Target, a putative DNA-binding domain-containing protein from Colwellia: MTTLAELQTNFIHDCLSGSLTADNTLMANDLNTQLISAQGLMGIYQSSAIANITNSLSLSYPVIEKLVGKDFFQVMCKPYIVKHWPTSGNMDDYGEYFSSFLAEFEQVRHLSYLEDVAQLEWRFHQSSLANDNSYFDWARLAKVASSETLTFLLSPSVSIMCSTMPVDKVWLMNQMNAPENIELSLDGDGDSDTYIVLFRQGLKTEMMTVDESEFTFLQSIENGLNFETAIESAKAVDADIAIDHCLKKYIELGIISGFSI

Starting nanobody: QVQLVETGGGLVQPGGSLRLSCAASGFLFSISIMGWARQVPGKGLEWVSYILNGGLIGYQDSVKGRFTISRDNAKSTVYLQMNSLKPEDTAVYYCATGQWTGRNRVEIDSWGQGTQVTVSS

Backbone model:
């Protein structure tokens, strides 16, 4: 006769093994009169886990859910969850492969903007959970004698991305207080890709668009290039970039929070 | 298979109005770029207007303020309300799907059989 503690231990073991055969589980043999079957009970727990994990994904990807619809989202999440079963109780990083999944999922892979919207949402999620920014040390910067080895550091909350599609506008239109319409001109010249900076200012995560030269500057910093090289890269895109104004802005916004020599 | 069926074309006097409708099937309508294109002599199809779900809308400058695009996701239908029609609006109008390409541009991907709009005295 199995004790309650042993029964609980066997149930957890069967859940973690990822499969349950009807006649071979220890649980089925001991609980026959109180349960329909061990497969039935395990199926209830697996369905509840999938529902909870789907809720976690909907909190990370509310725009994707709104775009595809709630019912389709729930169905779509099941194959993702089966392939990417959570390996710990920490759900903060769960969902990082969702954009790749959308790019390959037969029913939606032809809608390439969903991949980039999911990347934007993931980066927004990670920015919200990042460590707090350091305070920028202006006094220490003022004492730097040479810029040859000066390297700025992006704050922990900062993430940058580029898209060939207006995913910033798609994201904006799907917020609670979205404008009624955003109109695009079909006859305009000089449309560029969308360059996005995600960062946290205080408790609030922000999304900002920048031009290509500013993006190149920030990308150079993200890649660990020194200040002089980052300037050269940005000026190769736009010789008129006002680097001192950009740098002051990024420090004031908390996008740049440190430097090394 | 993408299927797009246009209705609502016809003959109208200058300053008149028409409403085009497009019934769509064979794809996820609600998350697709939908719109209306017209045939430009010697250049192929050009967008007149497109709409993404949630109200992201594009208009050709020559039709702004006169044409209004809308969609009904429950009916998988896109509409073009054309007001203050001019003789230069005379064309075959095609319901179309779009795909984003580089530089935030949308290319026409699939289109229907078209419906004739004629604006003449």
């Amino acid at each position: 006769m199995t004790t309650l503690a042993e029964l609980q231990t066997n149930f957890i073991h069967d859940c973690l093994s990822g499969s349950l055969t009807a006649d071979n589980t220890l649980m089925a043999n001991d609980l026959n009169t109180q349960l329909i079957s061990a497969q039935g009970l395990m199926g209830i727990y697996q369905s509840s886990a999938i529902a909870n994990i789907t809720n976690s994904l909907s909190l990370s990807y509310p725009v994707i859910e709104k775009l595809v619809g709630k019912d389709f989202f729930q169905v779509m999440c099941k194959p993702y969850i089966v392939k990417h079963w959570p390996t710990s109780g920490n759900m903060d990083d769960y969902g990082e492969y969702f954009s790749s999944f959308l790019a390959e999922f037969e029913q939606v892979r032809h809608l390439s903007y969903l991949e980039d919207v999911a990347q934007l949402e993931w980066r927004f999620h990670q920015s919200s959970l990042a460590n707090d920014n350091s305070y920028f040390d202006w006094a220490r910067l003022a004492k730097v004698a040479s810029s040859e080895t000066l390297t700025f550091l992006l704050s922990p909350s900062v993430s940058i991305m580029c898209s060939t599609m207006p995913v910033d506008k798609v994201w904006l239109m799907n917020q609670m207080n979205a404008p009624e319409n955003i109109e695009l001109s079909l006859d305009g010249d000089g449309d560029s890709d969308t360059y996005i900076v995600l960062f946290r200012q205080g408790l609030k995560t922000e999304m900002m668009t920048v031009d290509e030269s500013e993006f190149t500057f920030l990308q150079s910093i993200e890649n660990g290039l020194n200040f002089e090289t980052a300037i050269e890269s940005a000026k190769a895109v736009d010789a008129d970039i006002a680097i001192d104004h950009c740098l002051k802005k990024y420090i004031e916004l908390g996008i740049i929070s440190g430097f090394s020599i | 298979q993408v299927q797009l069926v246009e209705t609502g074309g016809g003959l109208v006097q200058p300053g008149g109005s028409l409403r085009l409708s497009c019934a769509a099937s064979g794809f996820l309508f609600s998350i697709s770029i939908m719109g209306w294109a017209r045939q430009v002599p010697g250049k192929g199809l050009e967008w007149v207007s497109y709409i993404l779900n949630g109200g992201l809308i594009g208009y050709q400058d020559s039709v702004k303020g006169r044409f209004t695009i809308s969609r009904d996701n429950a009916k998988s239908t896109v509409y073009l309300q054309m007001n203050s029609l001019k003789p230069e609006d005379t064309a075959v109008y095609y319901c179309a799907t779009g795909q984003w390409t580089g530089r935030n541009r949308v290319e026409i991907d699939s289109w229907g059989q078209g419906t004739q709009v004629t604006v003449s005295s």

Numbering is sequential along each chain, not an antibody scheme. The site spans the target's helical residues around Val68, Tyr113 and Val170, its Ile182–Leu184 strand and neighbouring loops. All structures and binding outcomes here are computed, not measured. Each mutant is made from, and compared with, the working design: the best so far, initially the starting nanobody.

How does Gly55Leu/Leu56Val/Thr101Leu fare? It gives a large predicted loss, with no reliable pose. In CDR2, Gly55 originally forms a backbone hydrogen bond with target Ile182, and Leu56 packs against target Lys169, Ile182 and Leu184. The shorter valine may not fill that space, though no substitution is tested alone.

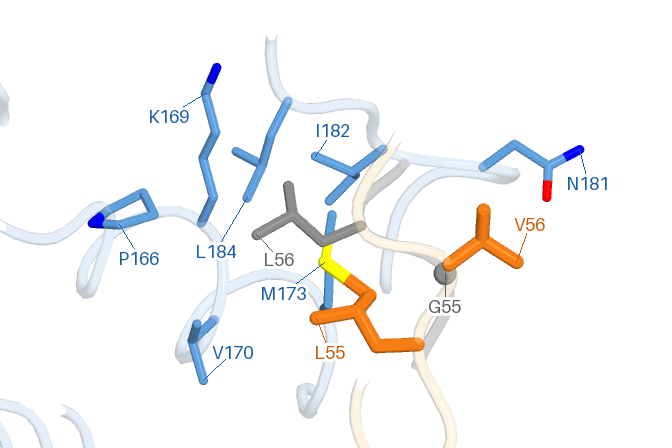
Leu56Val and Gly55Leu near target Lys169, Ile182 and Leu184, with old side chains gray, new ones orange and target residues blue. The close-ups each come from a single predicted structure, whose polar contacts are dashed; only those that persist from model to model count as bonds in the text.

What about Leu56Tyr/Gly102Tyr? The predicted loss is large, and the pose uncertain. Tyrosine could crowd Leu56's site or the spot where CDR3's Gly102 grazes target Thr164 and Asp193.

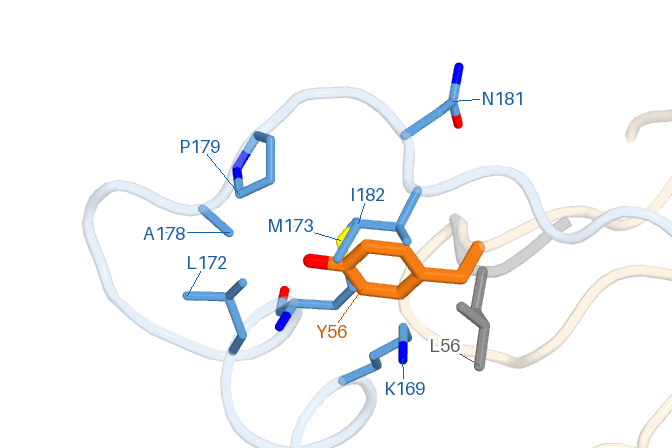
Leu56Tyr, overlaid on the earlier pose, near target Lys169, Met173 and Ile182.

What does Leu28Ile/Gly54Asp do? A large loss is predicted, without a dependable pose. CDR1's Leu28 normally rests against target Phe72 and Gln107. Gly54 skims target Met173, a nonpolar neighbour that may suit aspartate poorly.

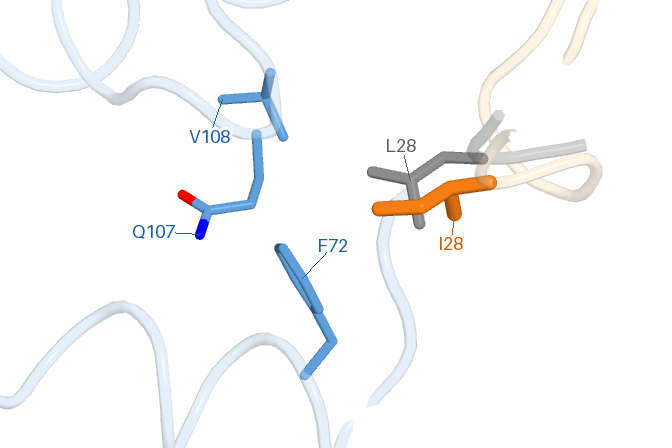
Leu28Ile, overlaid on the earlier pose, near target Phe72 and Gln107.

How does Ile57Glu/Asn104Leu compare? It brings a predicted loss. Glu57 keeps the backbone bond to target Leu184, loses the one to Ile182 and approaches the like-charged Glu183. Leu104 still touches target Pro166, but gives up asparagine's hydrogen bonds to Thr164, Met165, Ser192 and Thr194. Either change could be costly.

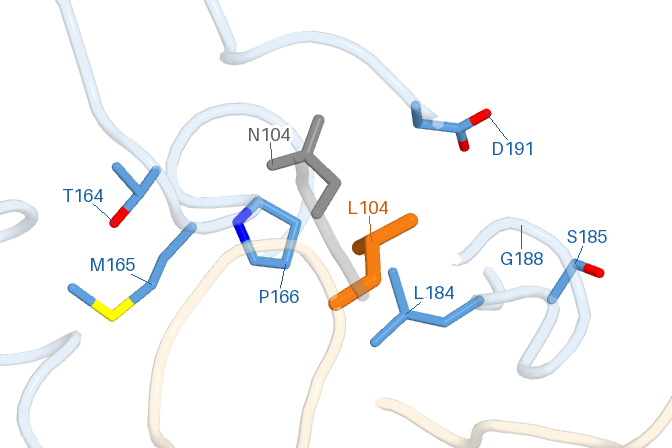
Asn104Leu near target Thr164, Met165 and Pro166.

And Leu52Asn/Tyr59Phe/Asn104Leu? This mutant shows a large predicted loss and no trustworthy pose. Position 104 again loses its hydrogen-bonding side chain, while polar asparagine replaces the leucine against target Tyr113. Tyr59, which lay against target Glu183, loses its hydroxyl. Their separate effects are unknown.

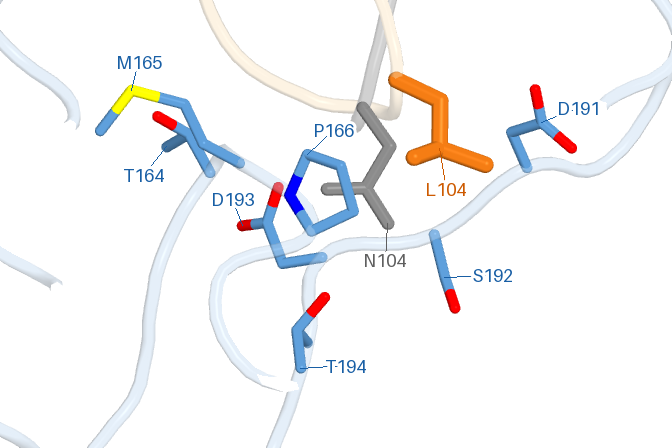
Asn104Leu, overlaid on the earlier pose, near target Thr164, Pro166 and Thr194.

What follows from Ile31Phe/Gly58Ile/Gly102Tyr? The result is a large predicted loss, with placement unresolved. Ile31 had nestled against target Val68 and Leu111, and Gly58 had brushed target Leu184 and Leu186. All three substitutions add bulk, so crowding is plausible.

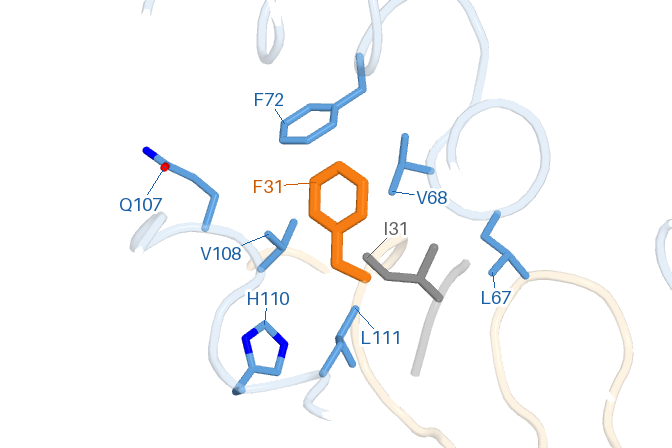
Ile31Phe near target Val68, Phe72 and Leu111.

How does Ser30Gln/Gly54Pro fare? It gives a predicted gain and becomes the working design. Where serine only grazed target Leu67, the longer glutamine hydrogen-bonds to its backbone. Pro54 offers a nonpolar ring to target Met173, and the binder's Leu56 adds contacts with Val170 and Met173. Together these may outweigh Tyr59's lost backbone bonds to target Leu184 and Leu186.

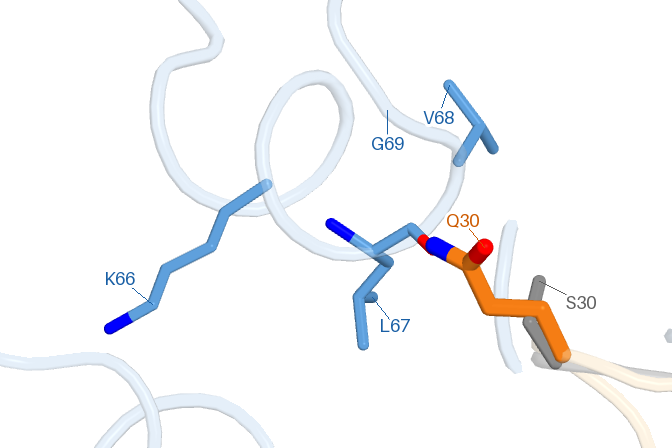
Ser30Gln near target Lys66, Leu67 and Val68.

What about Gly55Leu/Gln99Asn/Arg103Gly? A gain is predicted, and all three substitutions carry forward. Each position keeps its hydrogen bond to the target backbone: 55 to Ile182, 99 to His110 and 103 to Thr164. Leu55 adds packing against target Asn181, and Leu52 reaches target Val170, although Gln30's bond disappears. Leucine at 55 is therefore tolerable in this setting.

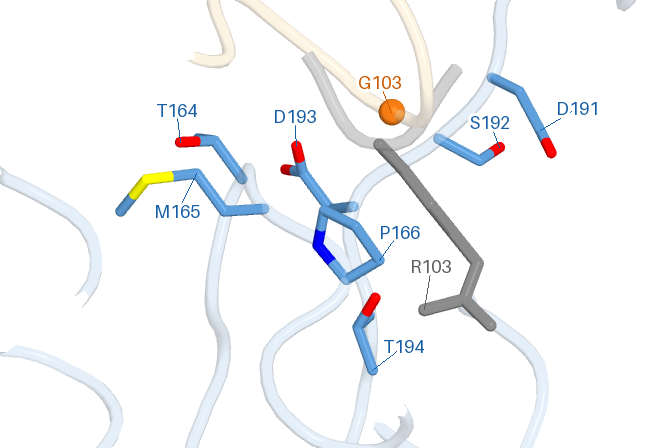
Arg103Gly near target Thr164, Pro166 and Asp193.

What does Ile31Val/Leu56Phe/Gly103Thr do? The predicted loss is large, and no convincing pose emerges. Valine shortens the side chain against target Leu67, Val68 and Leu111, phenylalanine enlarges the one between target Lys169 and Leu184, and threonine adds branching by target Thr164. Any could disturb the fit.

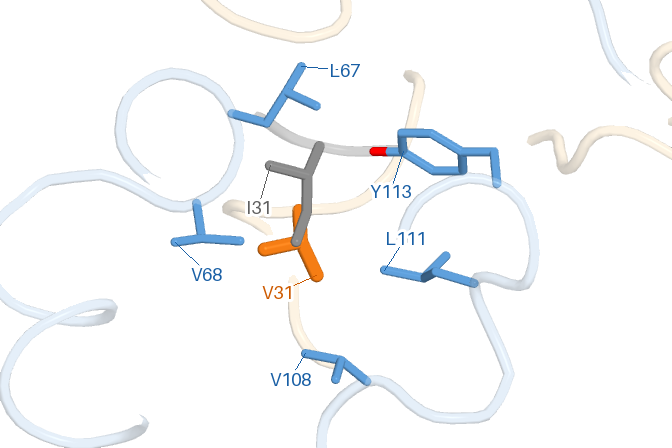
Ile31Val near target Leu67, Val68 and Leu111.

How does Tyr50Lys/Asn53Leu/Gly103Tyr compare? It produces a large predicted loss, and the binder shifts. Lys50 still touches target Leu186, Leu53 moves from near target Leu67 onto Val170 and Met173, and Tyr103 trades the bond to target Thr164 for contacts along Gly190–Asp193. The binder's Leu52 and Pro54 lose their hold on Val170 and Met173, so the new packing seems to displace the old.

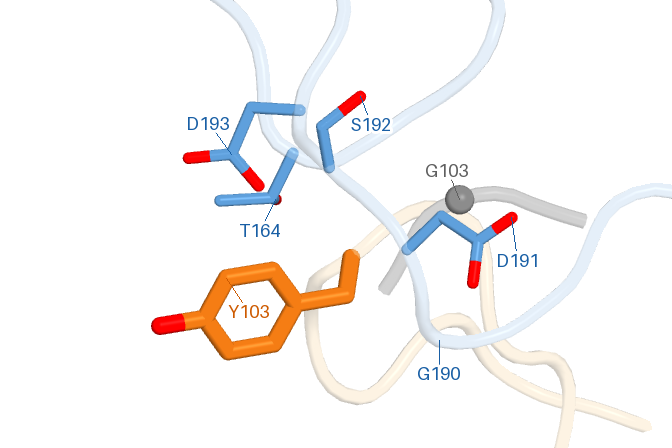
Gly103Tyr near target Thr164 and Gly190–Asp193.

And Ile31Pro/Leu55Gly/Gly103Arg? This is a predicted gain and the new working design. Pro31 loses target Leu67 but retains Val68, Leu111 and the backbone bond to Tyr113. Gly55 gives up target Asn181 while staying bonded to Ile182. The restored Arg103 now forms a salt bridge with target Asp168, packs against Pro166 and hydrogen-bonds to Thr194. These additions may contribute, despite the nearby positive charge of target Lys169.

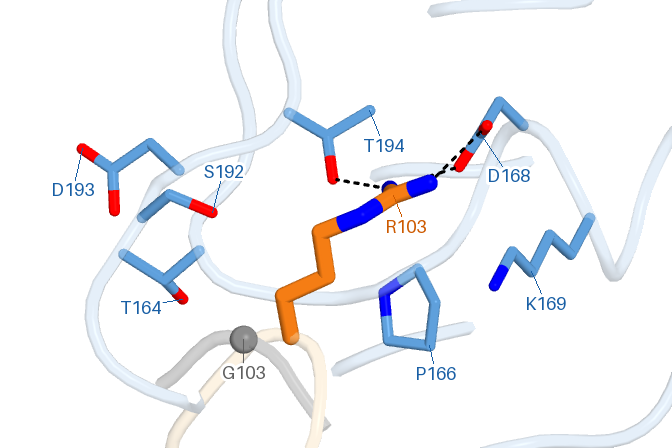
Gly103Arg near target Pro166, Asp168 and Thr194.

What follows from Leu52Phe/Leu56Tyr/Asn104Arg? A loss is predicted. Phe52 adds target Leu67 to its contacts, but Tyr56 loses target Val170 and Ile182. Asn104 had by now settled against target Ser185 and Asp189, bonding to the latter's backbone; arginine merely skims that loop. The lost contacts probably outweigh the new ones.

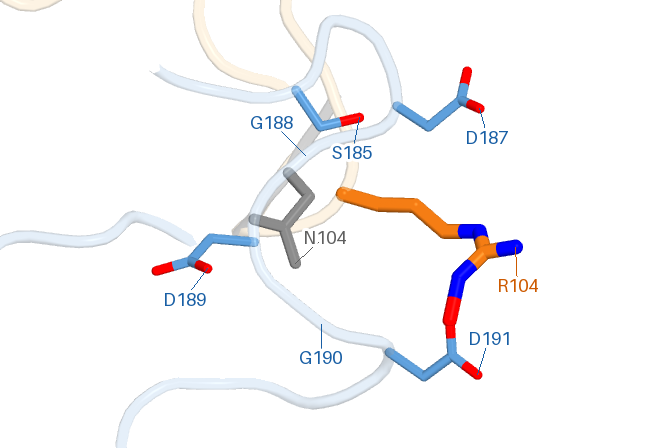
Asn104Arg near target Ser185, Asp189 and Gly190.

How does Gly55Arg/Gly58Ser/Gly102Ser fare? The prediction is essentially unchanged, so the working design stays. Arg55 keeps the backbone bond to target Ile182 and adds packing against Met173 and Ala178. The serines supply hydrogen bonds that glycine lacked: Ser58 to the backbone of target Leu184 and Leu186, Ser102 to target Asp191. Leu56's lost contact with Ile182 may partly offset them.

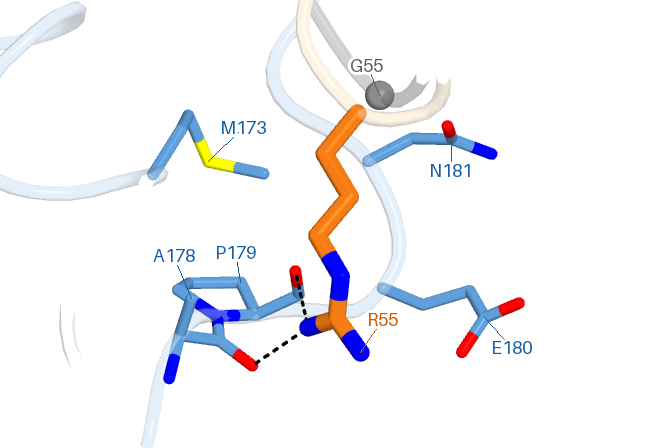
Gly55Arg near target Met173, Ala178 and Asn181.

What about Leu28Ile/Gln30Ser/Leu56Ile? No clear gain or loss is predicted, and it is not adopted. Ile28 keeps target Phe72 and adds Val68, while Ser30 bonds to the backbone of target Leu67 instead of Lys66. Ile56 preserves leucine's contacts except target Ile182, suggesting that an aliphatic side chain of equal size fits.

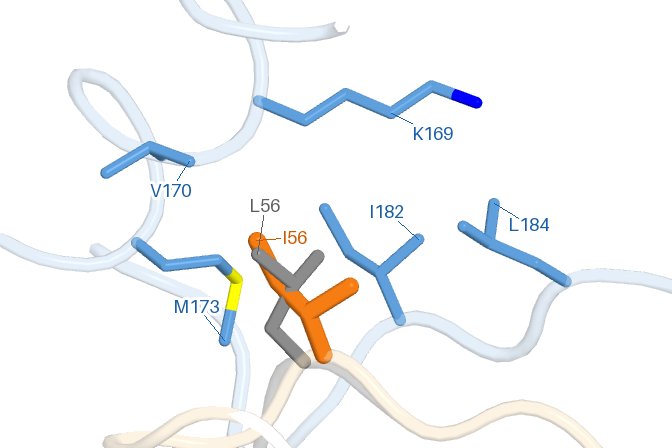
Leu56Ile near target Val170, Met173 and Leu184.

What does Leu52Ser/Leu56Arg do? It causes a large predicted loss. Ser52 no longer reaches target Tyr113 or Val170. Arg56 keeps only target Lys169 and Leu184, losing Val170, Met173 and Ile182. Polar side chains appear to suit this hydrophobic patch poorly.

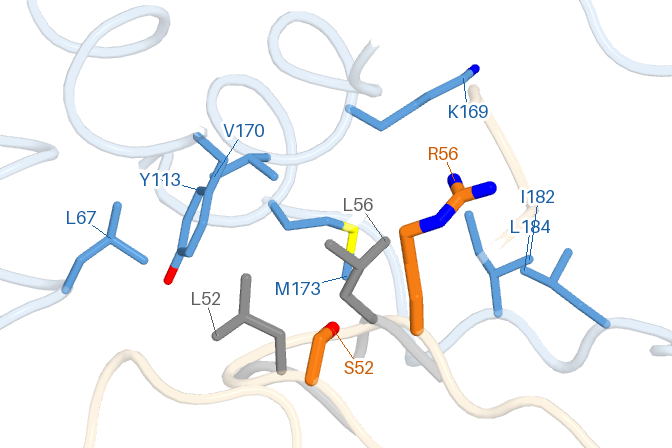
Leu52Ser and Leu56Arg near target Tyr113, Lys169, Val170 and Leu184.

The best design overall carries Ser30Gln/Ile31Pro/Gly54Pro/Gln99Asn, a large predicted gain over the start, with a confidently modelled interface.

Its sequence: QVQLVETGGGLVQPGGSLRLSCAASGFLFQPSIMGWARQVPGKGLEWVSYILNPGLIGYQDSVKGRFTISRDNAKSTVYLQMNSLKPEDTAVYYCATGNWTGRNRVEIDSWGQGTQVTVSS

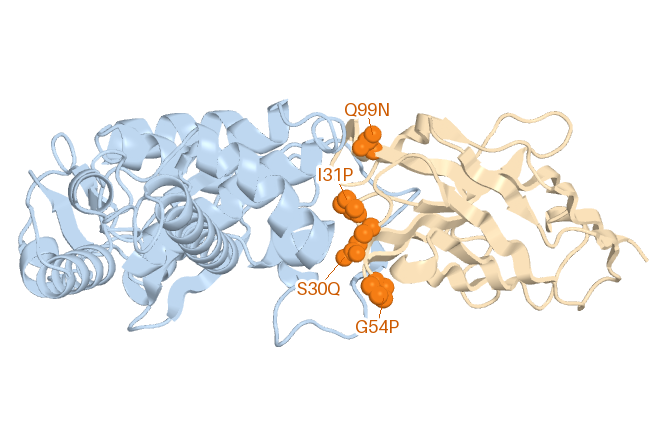
The final complex, with the target pale blue, the binder pale orange and side chains differing from the start as orange spheres.

The predictions favor a hydrophobic centre on the binder: Leu52 against target Tyr113 and Val170, leucine or isoleucine at 56 between target Val170, Met173 and Leu184, and Trp100 across target Tyr113, Met165 and Pro166. The backbone at 55 and 57 pairs with the target's Ile182–Leu184 strand, with varied side chains tolerated at 55, while Trp47 and Tyr50 cover target Leu186.

In CDR1, they favor an aliphatic residue at 28 against target Phe72, a hydrogen-bond donor at 30, and proline or isoleucine at 31 against target Val68 and Leu111. In CDR3, Arg103 can pair with target Asp168, and Asn104 supplies hydrogen bonding.

Substitutions seen only in predicted losses include aromatic, shorter or charged residues at 56, polar residues at 52, acids at 54 or 57, tyrosine at 102, and leucine or arginine at 104. They are the ones to avoid, though each came with other changes and none is shown to be harmful alone.